Antibody mutations at the surface of a phage DUF7417 protein

The target is a DUF7417 domain-containing protein from unclassified Caudoviricetes.

Target sequence: MSDVVDKIIAFENDELGDDETIALFQELIDSGQVWHMQGAYGRSAVRLANAGLCTLPEPYRAVSVAARG

Starting antibody Fv, with each chain numbered sequentially: VH: QVQLKQSDAELVKPGASVKISCKASGYTDTFNFVHWVKQKPEQGLDWIGYIFSNGSLIKYNEKFKDKVTLTADKSSSTASMHLNSLTSEDSAVYFCKRFDGGQVYWGQGTTLTVSS VL: DILMTQSHKFMSTSVGDRVSITCKASQDVDFFLAWYQQKPGRSPKVLIYSASIRQTGVPDRFTGSGSGTDFTLTISNVQSEDLTDYFCQQSDEDPLTFGVGTKLELK

This is the structural model for those sequences.
Amino acid sequence: MSDVVDKIIAFENDELGDDETIALFQELIDSGQVWHMQGAYGRSAVRLANAGLCTLPEPYRAVSVAARG
Amino acid sequence: QVQLKQSDAELVKPGASVKISCKASGYTDTFNFVHWVKQKPEQGLDWIGYIFSNGSLIKYNEKFKDKVTLTADKSSSTASMHLNSLTSEDSAVYFCKRFDGGQVYWGQGTTLTVSS
Amino acid sequence: DILMTQSHKFMSTSVGDRVSITCKASQDVDFFLAWYQQKPGRSPKVLIYSASIRQTGVPDRFTGSGSGTDFTLTISNVQSEDLTDYFCQQSDEDPLTFGVGTKLELK
Repeated sequence: MSDVVDKIIAFENDELGDDETIALFQELIDSGQVWHMQGAYGRSAVRLANAGLCTLPEPYRAVSVAARG
Repeated sequence: QVQLKQSDAELVKPGASVKISCKASGYTDTFNFVHWVKQKPEQGLDWIGYIFSNGSLIKYNEKFKDKVTLTADKSSSTASMHLNSLTSEDSAVYFCKRFDGGQVYWGQGTTLTVSS
Repeated sequence: DILMTQSHKFMSTSVGDRVSITCKASQDVDFFLAWYQQKPGRSPKVLIYSASIRQTGVPDRFTGSGSGTDFTLTISNVQSEDLTDYFCQQSDEDPLTFGVGTKLELK
């Protein structure tokens, strides 16, 4: 099993494939941690959700939509 | 109910080193980042950096990287901040902060006084 | 570094009033902004994160709004316990940075 930290390091080193990146970000979204890290993670979560690859729970989905309007 | 308990206030002399600890209890998440923040009277808040709760991923504000070393021990649920070569500019209240279970928690703060 | 500017260090209000505290980022931070309350001698308490999401347990009279560079914390029906310090923090990029704060005091 892969430690979340190992996945984050691999992501930062551009070593994750697309499916692994999606899975990592869904895990960070599900825990809520993604919003309390540096903004690159929040931006990536929003980008993946807009592409239909990750799911944002409310209220983050509404906030993301409002920020674009 | 998550609690972050920080070590007691410190009074130290210039040139010394100090370690400020932050122990978490009651948390529900299996992984988490611990952030550290410095607050000086009249100068506001400075973000020092963060460390992952198992000690392996660390990021520093460049302004503090030669002053501060962050460590964390998952088995004791304790994050620590070591400050070296203390001067009066290091006198401040230091806070740890983490996210757990949908909530942001702050430690009670540790006052460091560096006095000649 | 992203500079967070709160243009009013002090604001005067009365119990029952509506007051708005502003925060301006030196560059676009999208919605990655939080508002904190801090009472004297206490640790900060998060009120709002992600620009407009109220932390669980925070009264409905606290509302966050804005995105990009201009953000507002609005307190409707000000209570006596609200007469304290408020500051913003951006989390768009490292280093994370804070506004210097706005002290809300009795008129």

All structures and binding effects described here are computed predictions, and none has been measured.

The first variant, heavy p.Phe31Met + heavy p.Phe99Gln, is predicted to bind more weakly than the starting design. In CDR-H1, heavy Phe31 rests against target Val4, Leu28 and Gln33, whereas methionine only grazes Val5. In CDR-H3, glutamine keeps target His36 but loses Gly32 and Gln33. Reduced packing is the likely cost, and the start remains the incumbent.

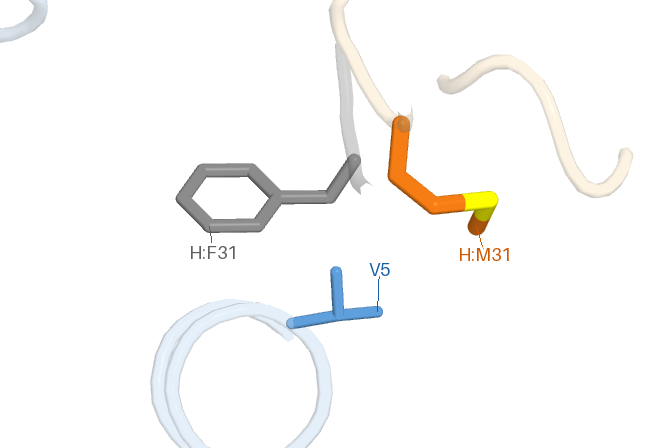
Heavy p.Phe31Met near target Val5, with the old binder overlaid on the new pose; old side chains are gray, new ones orange and target residues blue. Here and below, any dashes link polar atoms that lie close in one sampled model; some don't hold up in repeat predictions, and the text doesn't count them.

With light p.Ser52Trp + light p.Glu93Asn, predicted binding is essentially unchanged. The CDR-L2 tryptophan packs against target Val63, which serine hardly reaches, while position 93 loses a marginal contact with target Gly39. Light Phe31 gains target Tyr60 but releases Ser64 and Ala67, so gains and losses may cancel. Neither mutation is kept.

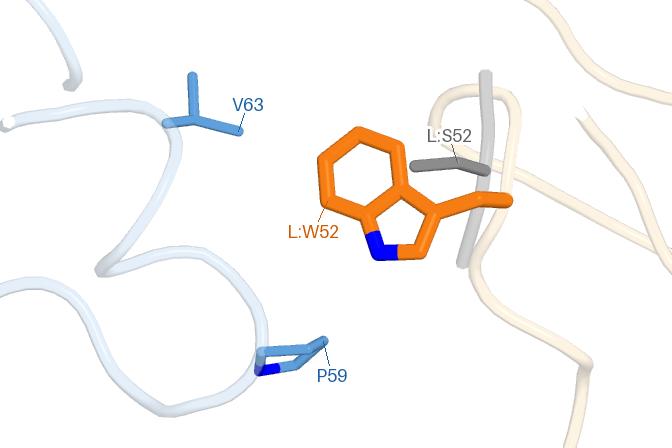
Light p.Ser52Trp beside target Pro59 and Val63.

Heavy p.Phe33Tyr + heavy p.Phe52Leu is predicted to bind about as well as the incumbent, which stays. Tyrosine retains the contact with target Met37, and leucine in CDR-H2 retains Val5. Both apparently do the same hydrophobic work as the rings they replace.

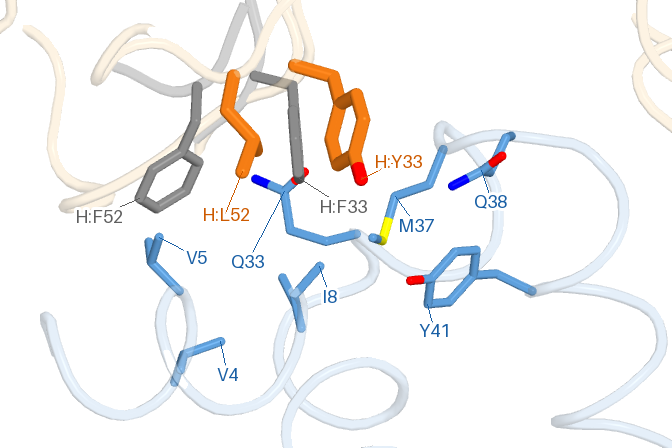
Heavy p.Phe33Tyr + heavy p.Phe52Leu near target Val5, Ile8, Gln33 and Met37.

Heavy p.Phe31Val + light p.Tyr49Glu is predicted to stabilize the complex and becomes the incumbent. Valine gives up target Leu28 but keeps Val4 and Gln33, and the backbones of heavy Val31 and Phe99 now hydrogen-bond to Gln33. At light framework position 49, tyrosine only packs against target His36 and Tyr60, while glutamate hydrogen-bonds to both. A carboxylate suits these polar rings, though either mutation could supply the gain.

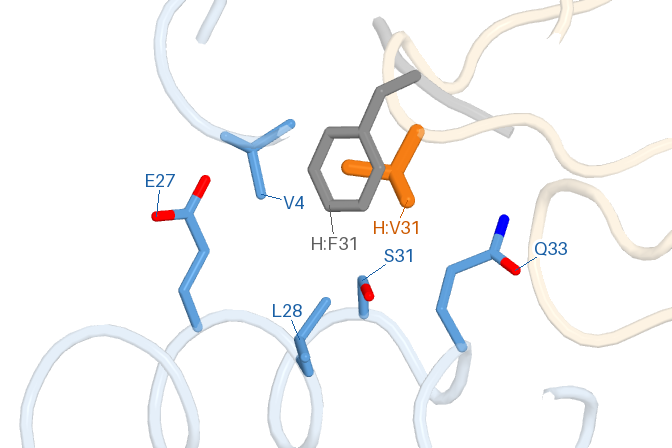
Heavy p.Phe31Val near target Val4, Leu28 and Gln33.

Predicted binding is much weaker with light p.Phe32Tyr + light p.Ser50Thr. The CDR-L1 tyrosine gains target Gly39 and a hydrogen bond to the Arg43 backbone but leaves Trp35. Neighbouring light Phe31 also loses target Trp35, along with Val46 and Ser64. Threonine packs on target Tyr60 as serine does. The new bond seemingly cannot repay the lost packing.

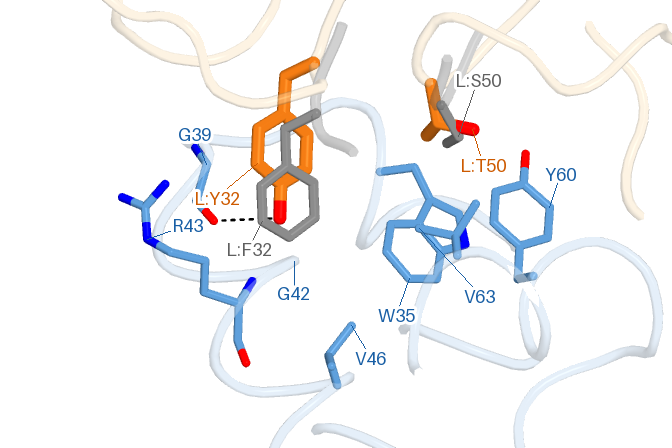
Light p.Phe32Tyr + light p.Ser50Thr near target Trp35, Arg43 and Tyr60.

Heavy p.Val31Phe + heavy p.Leu57Ile + light p.Glu49Tyr is predicted to destabilize the complex greatly. Phenylalanine touches more of the target than valine, and isoleucine preserves leucine's contacts with target Ile8 and Ile9. The evident loss is glutamate's hydrogen bonding to target His36 and Tyr60, making the light-chain reversion the leading suspect.

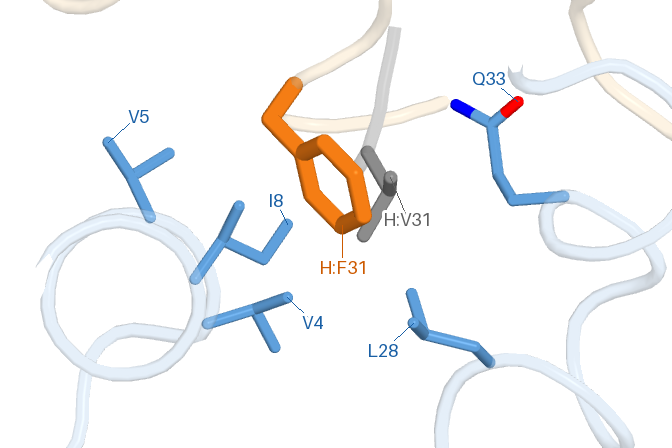
Heavy p.Val31Phe among target Val4, Val5, Ile8, Leu28 and Gln33.

Heavy p.Leu57Lys + light p.Glu49Tyr is predicted to bind far worse. Lysine abandons target Ile8 and Ile9 for a salt bridge with Glu12, but heavy Lys59 loses its own bridge to that residue. Tyrosine adds packing on target Trp35 and again forfeits both hydrogen bonds. Two large setbacks sharing this reversion suggest that light Glu49 matters.

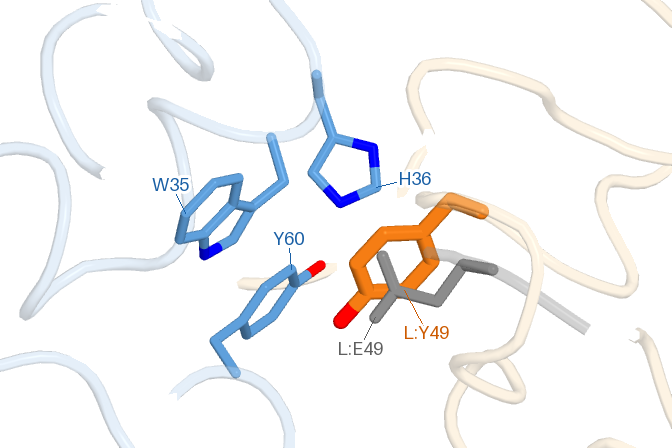
Light p.Glu49Tyr beside target Trp35, His36 and Tyr60.

The variant heavy p.Asn54Asp + light p.Ser91Asn + light p.Leu96Trp is predicted to bind more tightly, and all three mutations carry forward. In CDR-L3, serine barely reaches the target, whereas asparagine hydrogen-bonds to the backbone of Trp35 and Met37, and its main chain pairs with Gly39. Tryptophan packs against target His36 and Met37, where leucine has no steady partner. Light Asp30 also gains a salt bridge to target Arg43. Heavy position 54 stays peripheral, so the light-chain changes are the likelier contributors.

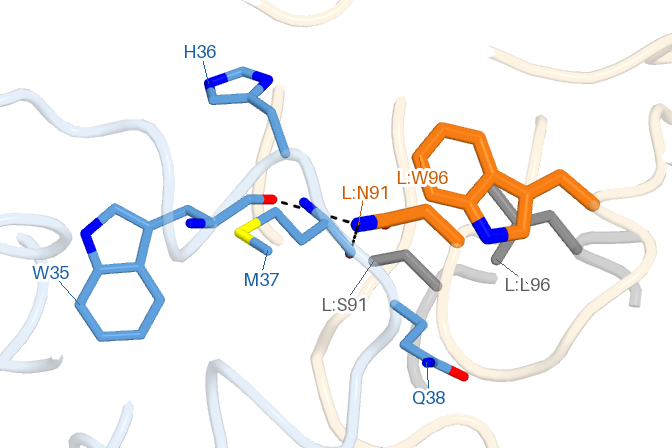
Light p.Ser91Asn + light p.Leu96Trp beside target Trp35, His36, Met37 and Gln38.

Light p.Asp30Arg + light p.Asp92Ser is predicted to bind worse. Both aspartates form salt bridges with target Arg43. The new arginine brings a like charge and scarcely touches it, while serine offers only a backbone hydrogen bond. Removing both acids probably explains the decline.

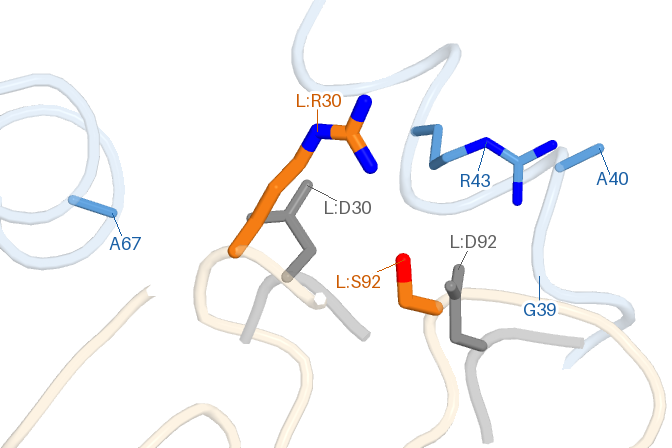
Light p.Asp30Arg + light p.Asp92Ser near target Gly39, Ala40 and Arg43.

For heavy p.Ser56Asp + heavy p.Phe99Tyr + light p.Glu49Leu, predicted binding is far weaker. Heavy position 56 remains marginal, and tyrosine keeps phenylalanine's packing but loses the backbone bond to target Gln33. Leucine cannot hydrogen-bond through its side chain and loses target Tyr60, although light Ser50 picks up a bond there. This fits a preference for light Glu49 without isolating it.

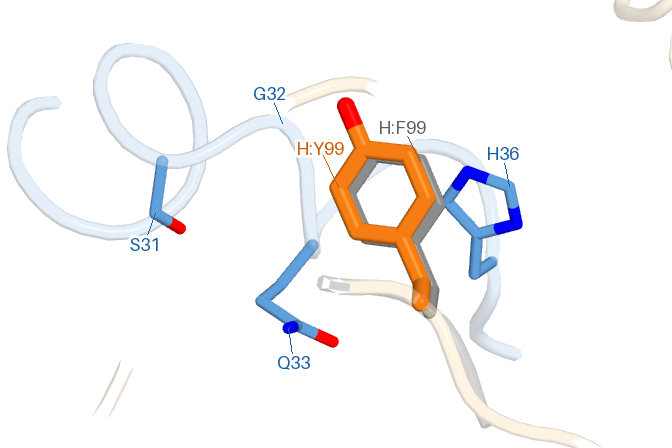
Heavy p.Phe99Tyr beside target Ser31, Gly32, Gln33 and His36.

Predicted binding is stronger with heavy p.Phe33Tyr + light p.Asp94Tyr, the new incumbent. Heavy Tyr33 adds target Gln33 to its Met37 contact, and light Tyr94 lies against target Gln38, which aspartate only brushes. Heavy Phe52 and Leu57 also gain target Ile9. The earlier pairing containing heavy Tyr33 was neutral, which hints at light Tyr94, but the backgrounds differ.

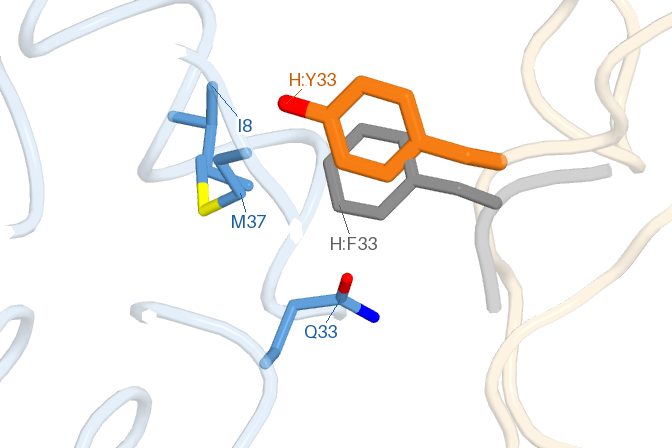
Heavy p.Phe33Tyr near target Ile8, Gln33 and Met37.

Heavy p.Phe52Val + light p.Asp30Ser + light p.Ile53Arg is predicted to destabilize the complex severely. The smaller valine loses target Ile9, and serine loses the Arg43 salt bridge. Arginine in CDR-L2 gains a bond to the target Pro59 backbone but gives up isoleucine's contact with Val63. Any of these losses could contribute.

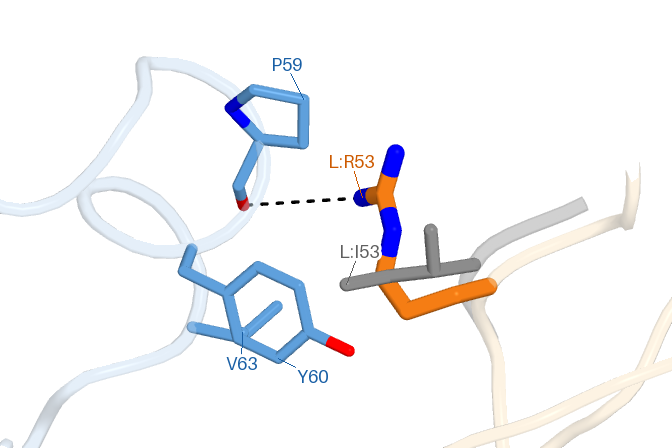
Light p.Ile53Arg beside target Pro59, Tyr60 and Val63.

Heavy p.Asn32Ile + light p.Asp30Glu leaves predicted binding about level and is not adopted. Isoleucine trades asparagine's hydrogen bond to target Gln33 for packing against Val4, Val5, Ile8 and Gln33, while other heavy-chain contacts slip. Glutamate preserves the salt bridge to target Arg43, suggesting that either acid can serve.

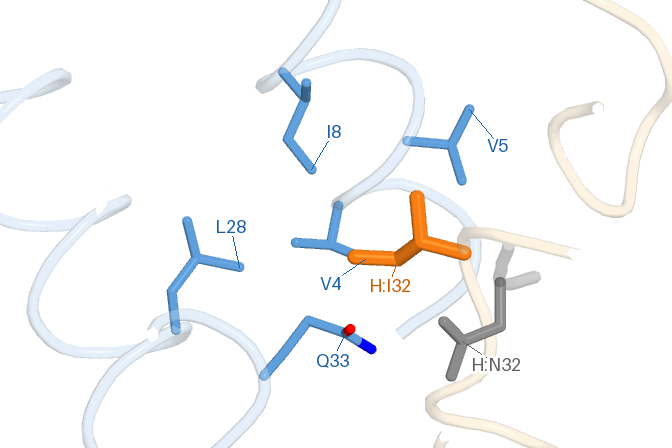
Heavy p.Asn32Ile among target Val4, Val5, Ile8, Leu28 and Gln33.

Light p.Asp30Gln + light p.Asn91Phe is predicted to bind much more weakly. Neutral glutamine touches target Arg43 without a salt bridge. Phenylalanine keeps the main-chain pairing with target Gly39 but cannot replace asparagine's bonds to the Trp35 and Met37 backbone. Both polar losses plausibly matter.

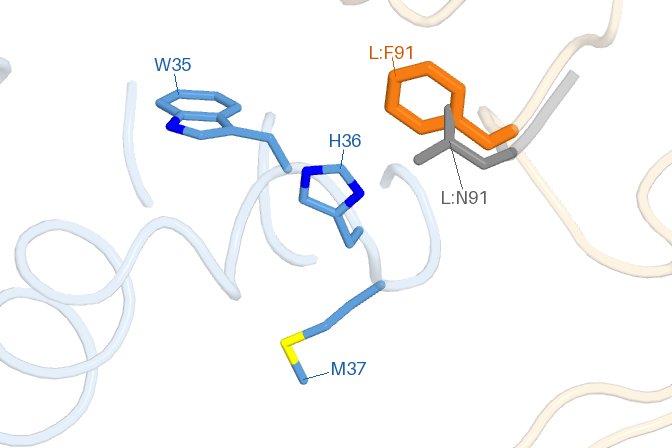
Light p.Asn91Phe beside target Trp35, His36 and Met37.

A large predicted destabilization follows heavy p.Phe52Trp + light p.Asp92Tyr. Tryptophan keeps target Val5 and swaps Ile9 for Ile8. Tyrosine packs against target Arg43 and bonds to it through its backbone, but aspartate's salt bridge and Gly39 pairing disappear, as does the bridge from light Asp30. A ring seems a poor substitute for charge here.

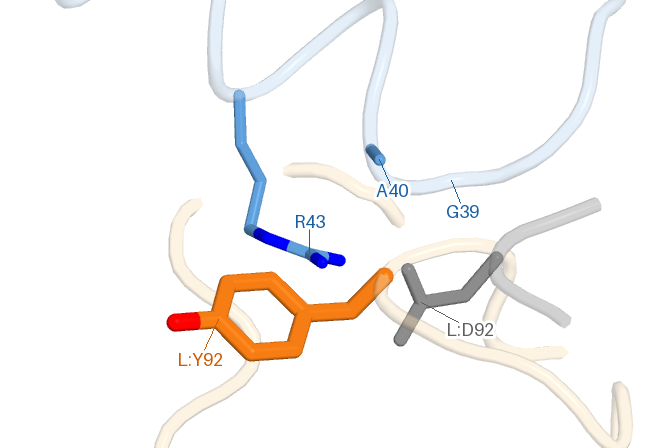
Light p.Asp92Tyr near target Gly39, Ala40 and Arg43.

With heavy p.Phe99Tyr + light p.Phe32Ile, the antibody is predicted to bind far worse. Tyrosine keeps its packing and adds bonds to the target Ser31 and Gln33 backbone, so its contacts reveal no penalty. Isoleucine holds only target Gly39, losing Gly42 and Arg43. Light Phe31 picks these up but leaves target Ser64, suggesting a disturbed CDR-L1.

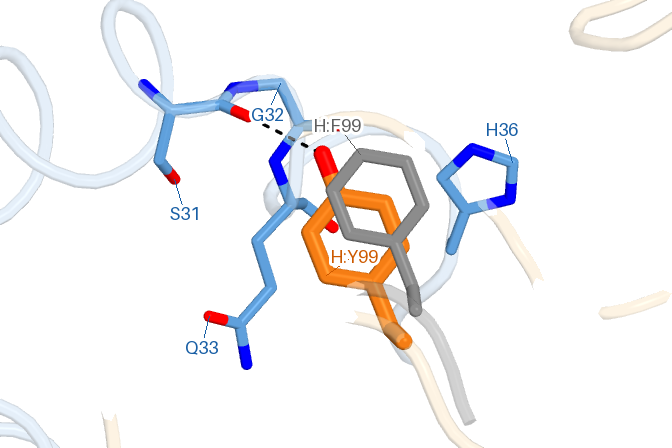
Heavy p.Phe99Tyr near target Ser31, Gly32, Gln33 and His36.

Light p.Asn91Tyr + light p.Tyr94Phe is predicted to bind far less tightly. Phenylalanine still packs against target Gln38, but tyrosine at 91 loses the backbone bonds to target Trp35 and Met37. Light Trp96 also releases target Met37, and light Asp30 loses its salt bridge. As before, a ring at 91 appears unable to replace the small amide.

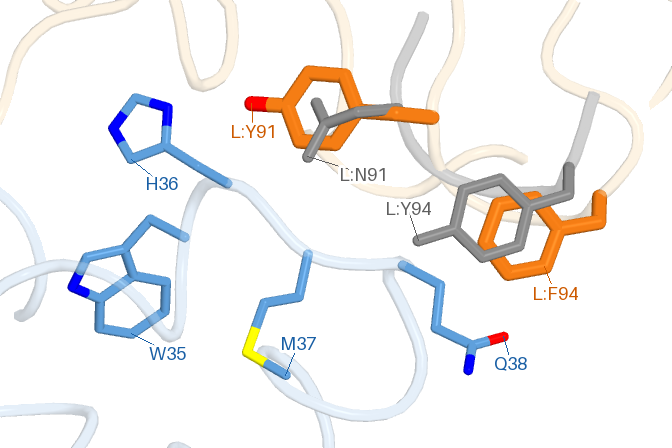
Light p.Asn91Tyr + light p.Tyr94Phe beside target Trp35, His36, Met37 and Gln38.

The best design is therefore the incumbent carrying heavy p.Phe31Val + heavy p.Phe33Tyr + heavy p.Asn54Asp + light p.Tyr49Glu + light p.Ser91Asn + light p.Asp94Tyr + light p.Leu96Trp. It is predicted to bind far more tightly than the start, with a confidently modelled interface.

Final sequence: VH: QVQLKQSDAELVKPGASVKISCKASGYTDTVNYVHWVKQKPEQGLDWIGYIFSDGSLIKYNEKFKDKVTLTADKSSSTASMHLNSLTSEDSAVYFCKRFDGGQVYWGQGTTLTVSS VL: DILMTQSHKFMSTSVGDRVSITCKASQDVDFFLAWYQQKPGRSPKVLIESASIRQTGVPDRFTGSGSGTDFTLTISNVQSEDLTDYFCQQNDEYPWTFGVGTKLELK

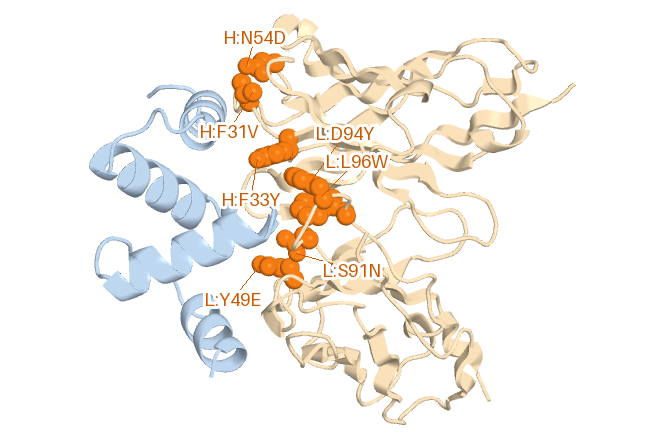
The final complex, with the target pale blue, the binder pale orange and side chains that differ from the start as orange spheres.

The predictions favor well-matched polar groups on the light chain: Glu49 facing target His36 and Tyr60, Asn91 bonding to the target backbone at Trp35 and Met37, and acids at 30 and 92 facing target Arg43. Around these, they favor rings at light 31 and 32 on the target surface around Trp35 and Gly42, at light 94 and 96 on target Met37 and Gln38, and at heavy 33 and 99 near target Gln33. Hydrophobic side chains suit heavy 52 and 57 against target Val5 and Ile9, and light 53 against target Val63.

The predictions argue against rings at light 91, tyrosine or leucine at light 49, replacing light Phe32 or heavy Phe99, and removing the negative charge near target Arg43. Heavy Asp54 lies near the like charges of target Asp3 and Asp6 and may simply be a passenger. Because every variant combines mutations, each single-position preference remains an inference.